# Designing a minibinder for a CarD family regulator

The target is a CarD family transcriptional regulator from Bacillota, possibly a single domain of it. The site comprises strands, neighboring loops and a helical patch.

Target sequence: MFQVGEYIVCDHNGVCKVLGIAEMPELKKDILYYQLEPVYSKGSRIFVPVDSDKLVLRRVSSEEEVEALLDEIPSIETMWISNEKKREEEYREVARRYECREWVKIIKTIYLRKKSRRLEGKKITYIDEKYMKLAEDNLYGEISIPLHLTPDKVEKFIRERINKAAVSVIEE

Starting binder, 80 residues: MSRYLTIHVEFDPATKSASVRVSDSGGGSYRVKVREDDDGDYYVYIYVPLDDDDDDDSPDVVVYEFPLTSDNTLTIPALL

Here is the predicted structure of the unmutated complex.
């Protein structure tokens, strides 16, 4: 059970701060709810069941876990998708886990695909653009918390870490 | 395609009353409640079921609470 004051990832709602834990009188009794404040949408509240198996609820990555992730970026395998009609479904299956490593996988996959398509004179697809934005918003929004940086600075920081690895050149 | 709940709110600051209309890009109906707190501030509550399991009368829900300060359009992102 998460404690008041902790930062957690709550599925599509992003990073939230736990404000409280209580029953909701107008809802099903004997069920506890987390009262959450979305970090990047102040003024609103989200109430989620503490024991749902339908939501991803996990602690935000620690600074140490983020550093380990960044060191692993060169070795994270990209997705191979042979059936283009299933591309969005494949992205969705990875994305619904709401894990930083999976977000990196999507970003690397789409970056390489964008580069390849650019060499053929083709523009980024709407599906690729949608899932790139989703992955970046979630990754940068989460890891900015333990690093104490803005999401914009996180993006710049990640590119510097990838370049410093010198394992491969990731071109736009 | 992403699914959204789009909430259109017309708030009258002179009377402190709200008119709320919810539209849904994917279809369906959602429970909506507008409430005034003890300080006179208005909030809209949107009740979103976690699944479509209809085996009982009390499915798990996520509740979204938004303050009403002016005319608003609010978007709740789709669950993946």
């Amino acid at each position: 059970m998460f404690q008041v004051g902790e930062y957690i990832v709550c599925d599509h709602n992003g990073v939230c701060k736990v404000l409280g834990i209580a029953e909701m009188p107008e809802l099903k009794k004997d069920i506890l709810y987390y009262q959450l404040e979305p970090v990047y949408s102040k003024g609103s509240r989200i109430f989620v069941p503490v024991d749902s198996d339908k939501l991803v609820l996990r602690r935000v990555s620690s600074e140490e876990e983020v550093e380990a992730l960044l060191d692993e970026i060169p070795s994270i395998e990209t997705m191979w998708i042979s059936n283009e009609k299933k591309r969005e479904e494949e992205y969705r299956e990875v994305a619904r886990r709401y894990e930083c490593r999976e977000w990196v996988k999507i970003i690397k996959t789409i970056y390489l695909r964008k580069k390849s398509r650019r060499l053929e004179g083709k523009k980024i697809t709407y599906i690729d653009e949608k899932y790139m934005k989703l992955a970046e918003d979630n990754l940068y929004g989460e890891i900015s918390i333990p690093l104490h940086l803005t999401p914009d600075k996180v993006e710049k920081f990640i590119r510097e870490r990838i370049n410093k690895a010198a394992v491969s050149v990731i071109e736009e | 395609m992403s699914r959204y709940l789009t909430i259109h709110v017309e708030f009258d600051p002179a009377t402190k009353s709200a008119s709320v209309r919810v539209s849904d890009s994917g279809g369906g109906s959602y429970r909506v409640k507008v409430r005034e707190d003890d300080d006179g501030d208005y909030y809209v509550y949107i009740y979103v079921p976690l699944d479509d399991d209809d085996d009982d009368d009390s499915p798990d829900v996520v509740v979204y609470e938004f303050p009403l300060t002016s005319d608003n359009t609010l978007t709740i992102p789709a669950l993946l």

All structures and binding outcomes here are computational estimates, and none has been measured.

At the start, binder strand 5 pairs with the target backbone at R45 and F47, while the binder's tail reaches target H12 and the helical patch. Every substitution is in the binder, and each design is built on and compared with the best design so far, initially the starting sequence.

## Design 1: V62Y, V63E

Q: What do tyrosine and glutamate do in strand 5?

A: The design comes out far behind in the prediction. Binder V62 and V63 originally rest against target V48 and F47, but now the complex cannot be placed reliably. Extra bulk or charge may disrupt this nonpolar fit.

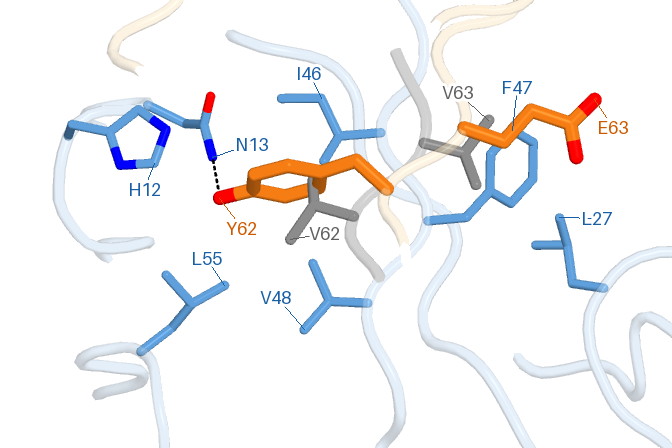
V62Y and V63E near target F47 and V48, with old side chains gray, new ones orange and target residues blue. Each close-up shows one of several predicted models, with close polar atoms joined by dashes; the text follows the consensus of the predictions, so the two can differ.

## Design 2: D56P, D57A, S58Q

Q: How does a less acidic loop fare?

A: The prediction is essentially unchanged. Binder Q58 makes a backbone hydrogen bond to target K28, where serine offered packing. Neither P56 nor A57 holds a lasting contact.

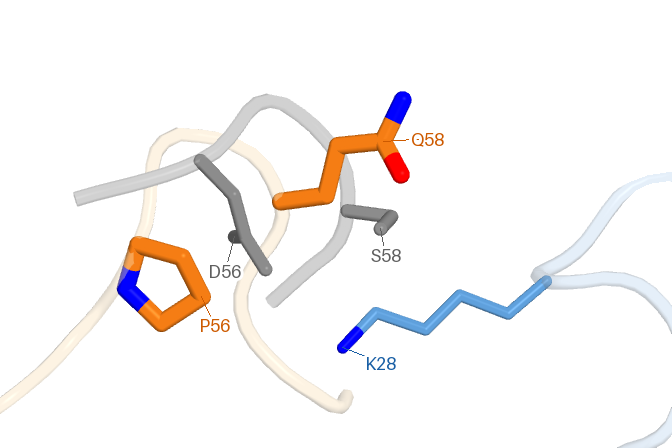
S58Q and D56P with target K28.

## Design 3: R3P, V63T, A78L

Q: What follows from threonine in strand 5 and changes near both ends?

A: They are predicted to be harmless. Threonine, shaped like valine, keeps both contacts with target F47 and adds target M24, although binder Y47 loses its hydrogen bond to target E26. Binder P3 and L78 only graze the target.

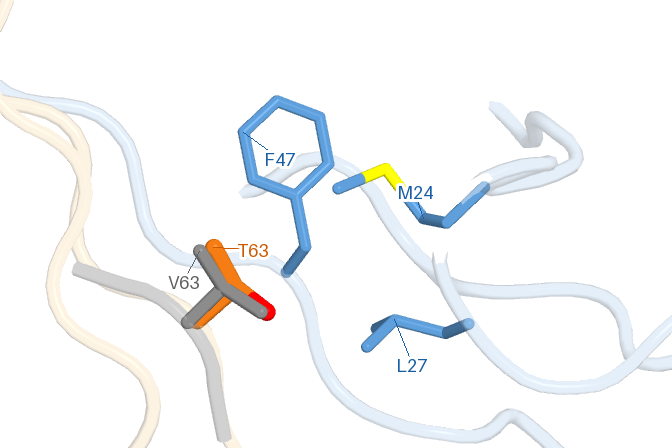
V63T with target M24, L27 and F47.

## Design 4: S2Y, P77T

Q: What happens with tyrosine at position 2 and threonine at 77?

A: The design ties by the score. Binder Y2 trades a hydrogen bond to target K130 for packing on L134, while T77 and L79 lose hold of target H12. Gains and losses may cancel.

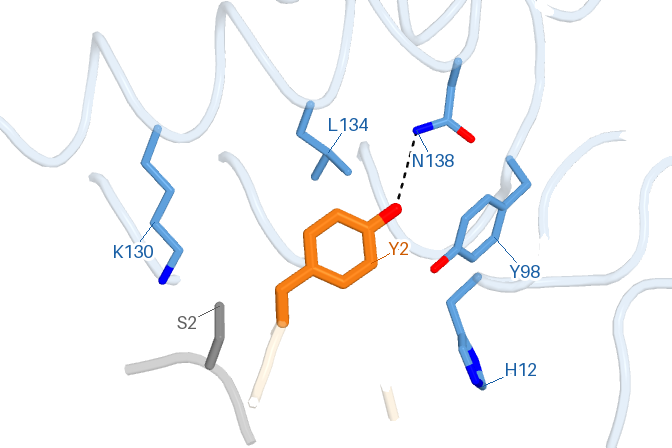
S2Y with target K130 and L134.

## Design 5: R35Y, V62I

Q: How do these two strand substitutions compare?

A: The prediction stays level. The longer binder I62 reaches target L55 as well as V48, but binder P77 stops packing on target H12. Position 35 has no stable contact with either side chain.

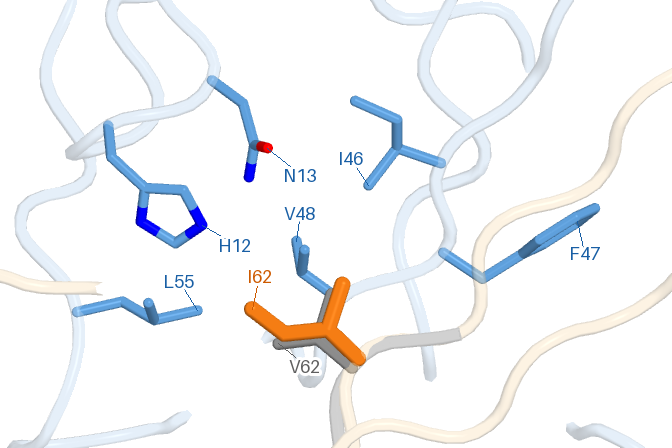
V62I with target V48 and L55.

## Design 6: Y42V, D57A, A78L

Q: What comes of changing strand 4 and two loops?

A: The design comes out far ahead in the prediction and becomes the best design so far, carrying all three substitutions forward. Binder positions 42 and 57 remain uninvolved, and 78 still just brushes target H12. Binder D60 gains a salt bridge to target K28, but the contacts hardly explain so large a gain. D57A and A78L appeared in neutral designs, which hints at Y42V or the combination without isolating either.

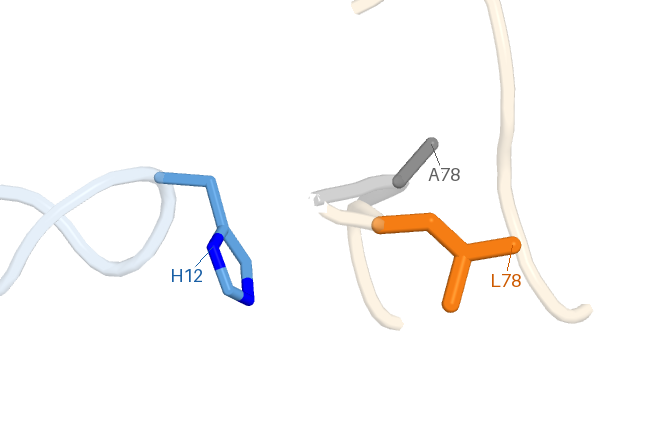
A78L with target H12.

## Design 7: K33E, L79F

Q: What do a charge reversal and an aromatic tail residue do?

A: They make little predicted difference. Binder E33 gives up lysine's salt bridge to target E26, and F79 loses leucine's packing on target D11 and H12. Those contacts appear dispensable here.

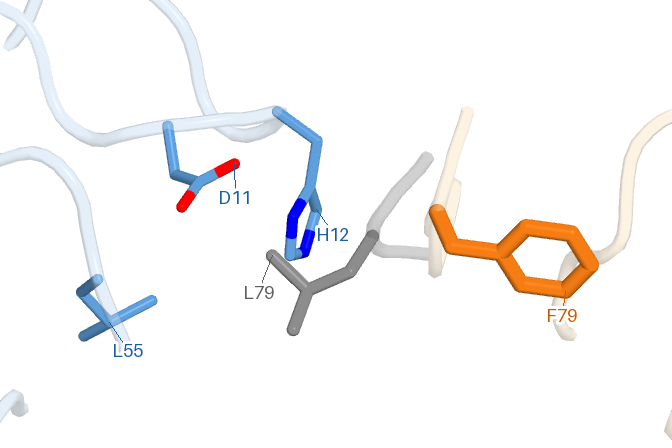
L79F with target D11 and H12.

## Design 8: V62I, L79P

Q: How does isoleucine at 62 fare alongside proline at 79?

A: The pair is superior by the score, and both carry forward in the new best design so far. Binder I62 again adds target L55 to V48. Binder P79 keeps target H12 but drops D11, and P77 loses its backbone hydrogen bond to H12. Fuller packing and a stiffer tail may help, though V62I brought no gain in Design 5.

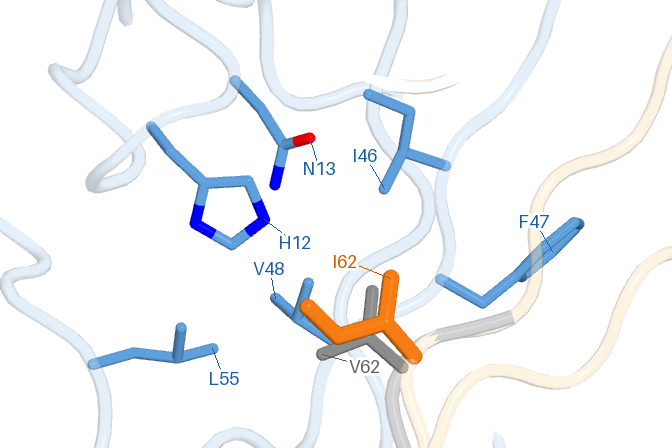
V62I with target V48 and L55.

## Design 9: K33Y, V63D

Q: What is the effect of tyrosine in strand 3 and aspartate in strand 5?

A: Together they are predicted to be harmful. Binder D63 stays paired with target F47 but shifts its packing from M24 to L27, while position 33 loses a marginal touch on target E26. Burying a charge among nonpolar residues is a plausible cost.

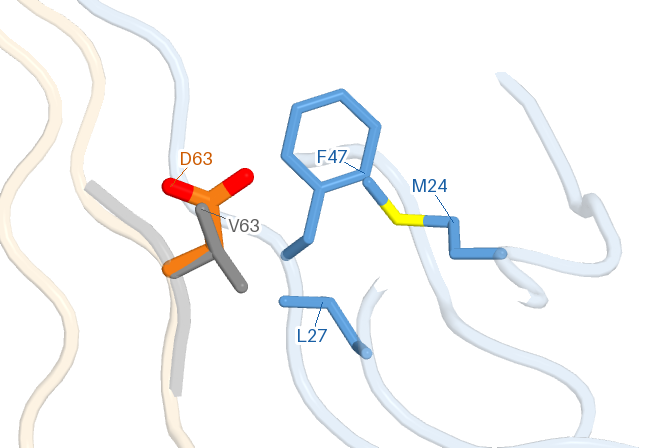
V63D with target M24, L27 and F47.

## Design 10: S2L, L80V

Q: What changes with leucine at 2 and valine at 80?

A: By the score, very little. Binder L2 gains packing on target K130 and L134. The shorter V80 keeps target R92 and Y98 but loses A95, R96 and L134, so one end may compensate for the other.

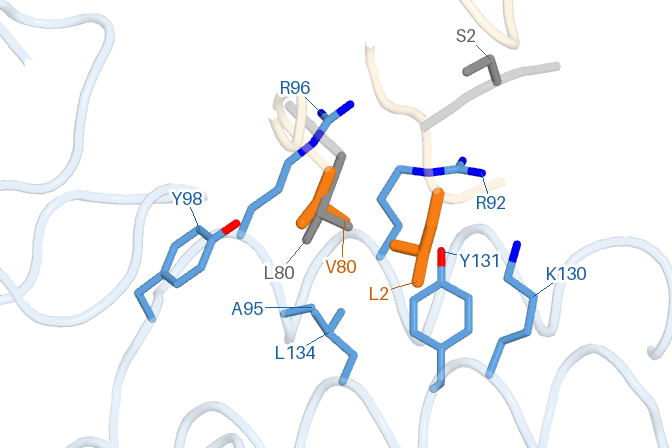
L80V and S2L with target R92, Y98, K130 and L134.

## Design 11: V32L, R35Y, V61A

Q: How do these substitutions in strands 3 and 5 perform?

A: The design is inferior by the score. Binder R35 has by now formed a salt bridge to target E26, which tyrosine cannot keep. Binder A61 loses valine's packing on target L27, and D51 lets go of target K54. Any of these losses could matter, as could L32, which makes no stable target contact.

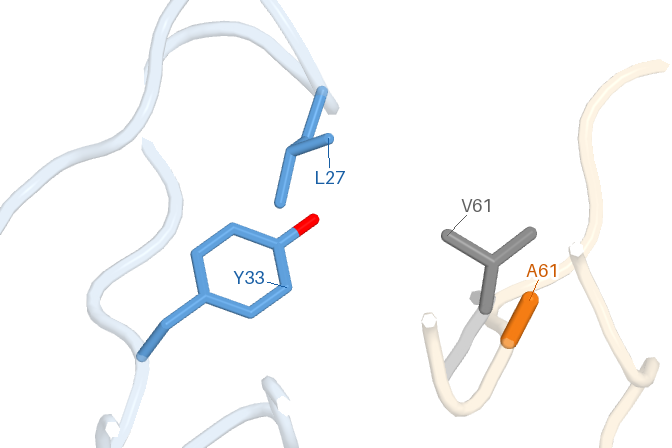
V61A with target L27 and Y33.

## Design 12: R3E, P77M, L78M

Q: What do an acidic position 3 and two tail methionines bring?

A: The design falls behind in the prediction. Binder E3 gains a salt bridge to target K130 but sits near the like-charged target E88. Both methionines lose contact with target H12. Repulsion or a looser tail may outweigh the bridge.

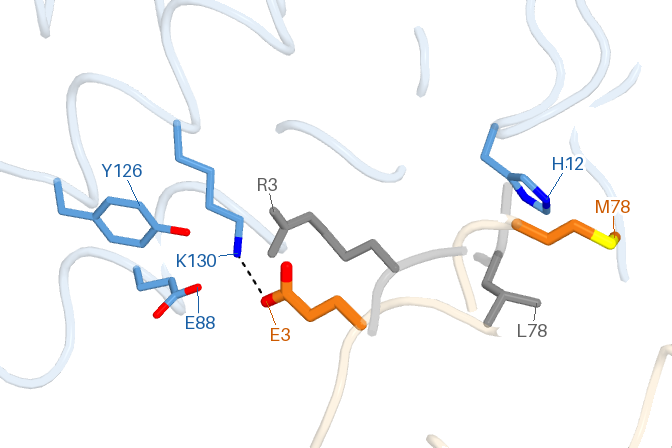
R3E and L78M with target H12, E88 and K130.

## Design 13: L50F, I62S

Q: What if position 50 grows while 62 shrinks?

A: The swap is predicted to be harmless. Binder F50 keeps leucine's packing on target P49, K54 and L55, while S62 only skims target V48 and L55. Binder D52 takes over D51's salt bridge to target K54. Close packing at 62 seems optional in this combination.

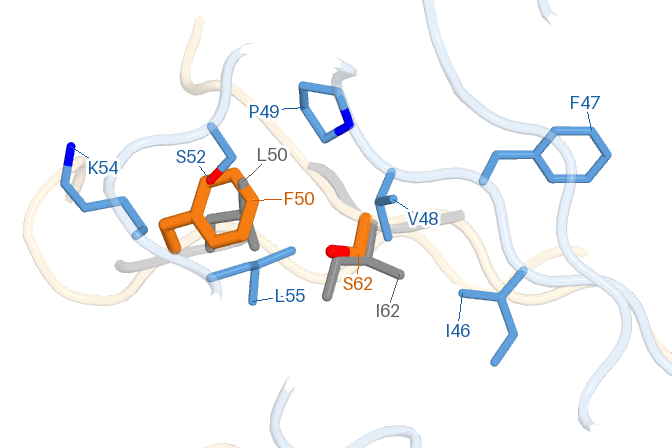
L50F and I62S with target V48, P49, K54 and L55.

## Design 14: E65R, P77A, L78M

Q: How does arginine in strand 5 fare with an altered tail?

A: The prediction puts this design behind. Binder R65 retains the backbone bond to target R45, but brings positive charges together and loses target F47. Binder A77 and M78 only brush target H12, so the tail may share the blame.

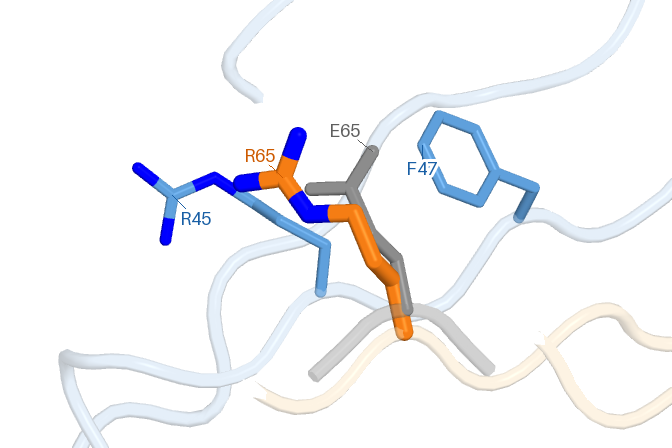
E65R with target R45 and F47.

## Design 15: R3Y, L50V, E65D

Q: What results from tyrosine at 3 and shorter side chains at 50 and 65?

A: The design is far inferior by the score. Binder Y3 gains packing on target K130 and D65 forms a salt bridge to target R45, yet D65 loses target F47 and V50 loses target P49. The lost packing may count for more than the new contacts.

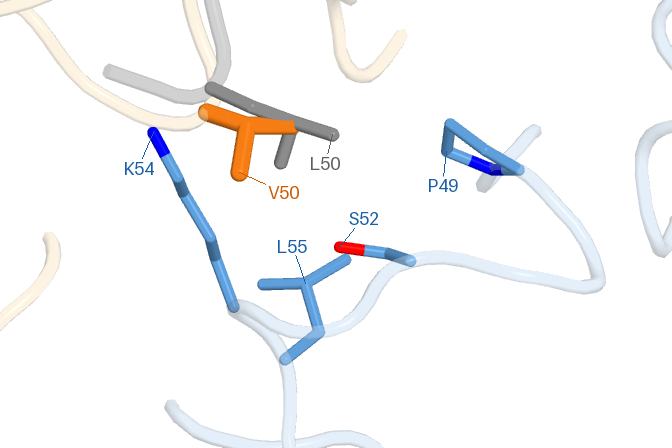
L50V with target P49, K54 and L55.

## Design 16: S58R, L80I

Q: What do arginine at 58 and isoleucine at 80 do?

A: The predicted outcome is about even. Binder R58 keeps the backbone bond to target K28 but not the packing. Binder I80 loses target R96 while retaining the rest of the helical patch.

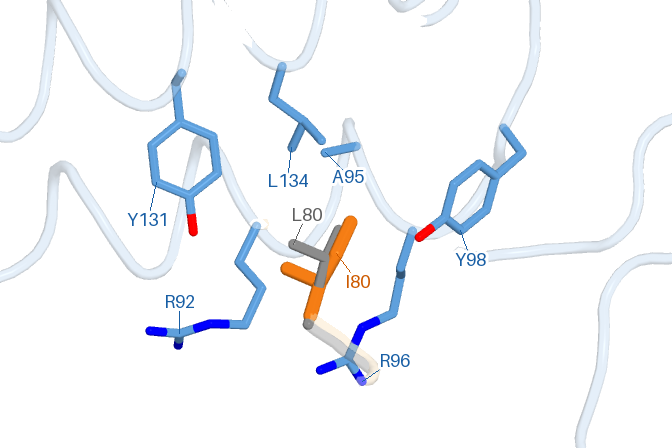
L80I with target R92, A95, R96, Y98 and L134.

## What this target wants

Design 8 is the overall best. With Y42V, D57A, V62I, A78L and L79P, it comes out far ahead of the start in the prediction, and its interface is modelled with confidence.

Final binder: MSRYLTIHVEFDPATKSASVRVSDSGGGSYRVKVREDDDGDVYVYIYVPLDDDDDDASPDVIVYEFPLTSDNTLTIPLPL

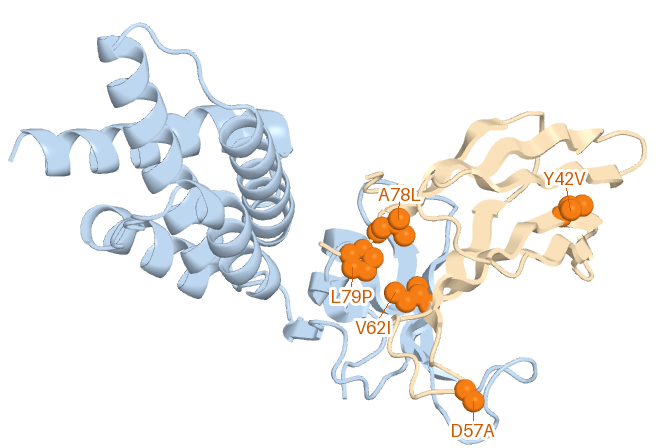
The whole final complex, with the target pale blue, the binder pale orange and side chains that differ from the start as orange spheres.

The predictions favor an interface built on binder strand 5, paired with target R45 and F47. They suggest valine at 61 against target L27, isoleucine at 62 (though smaller residues can serve), a compact, uncharged residue at 63, and glutamate at 65, long enough to reach target F47. Binder Y64, F66 and P67 also contribute contacts but were never varied.

Around that strand, the favored binder has leucine or phenylalanine at 50, prolines at 77 and 79 beside target H12, and an aliphatic residue at 80 on the helical patch. Binder R35, D51 and D60 complement target E26, K54 and K28.

Since every design changed several positions, the cautions are inferences. The predictions disfavor acids at 63, arginine or aspartate at 65, shrinking 50 or 61, and possibly bulk at 62 or methionine at 78. A new salt bridge does not guarantee a predicted gain, especially when packing is lost.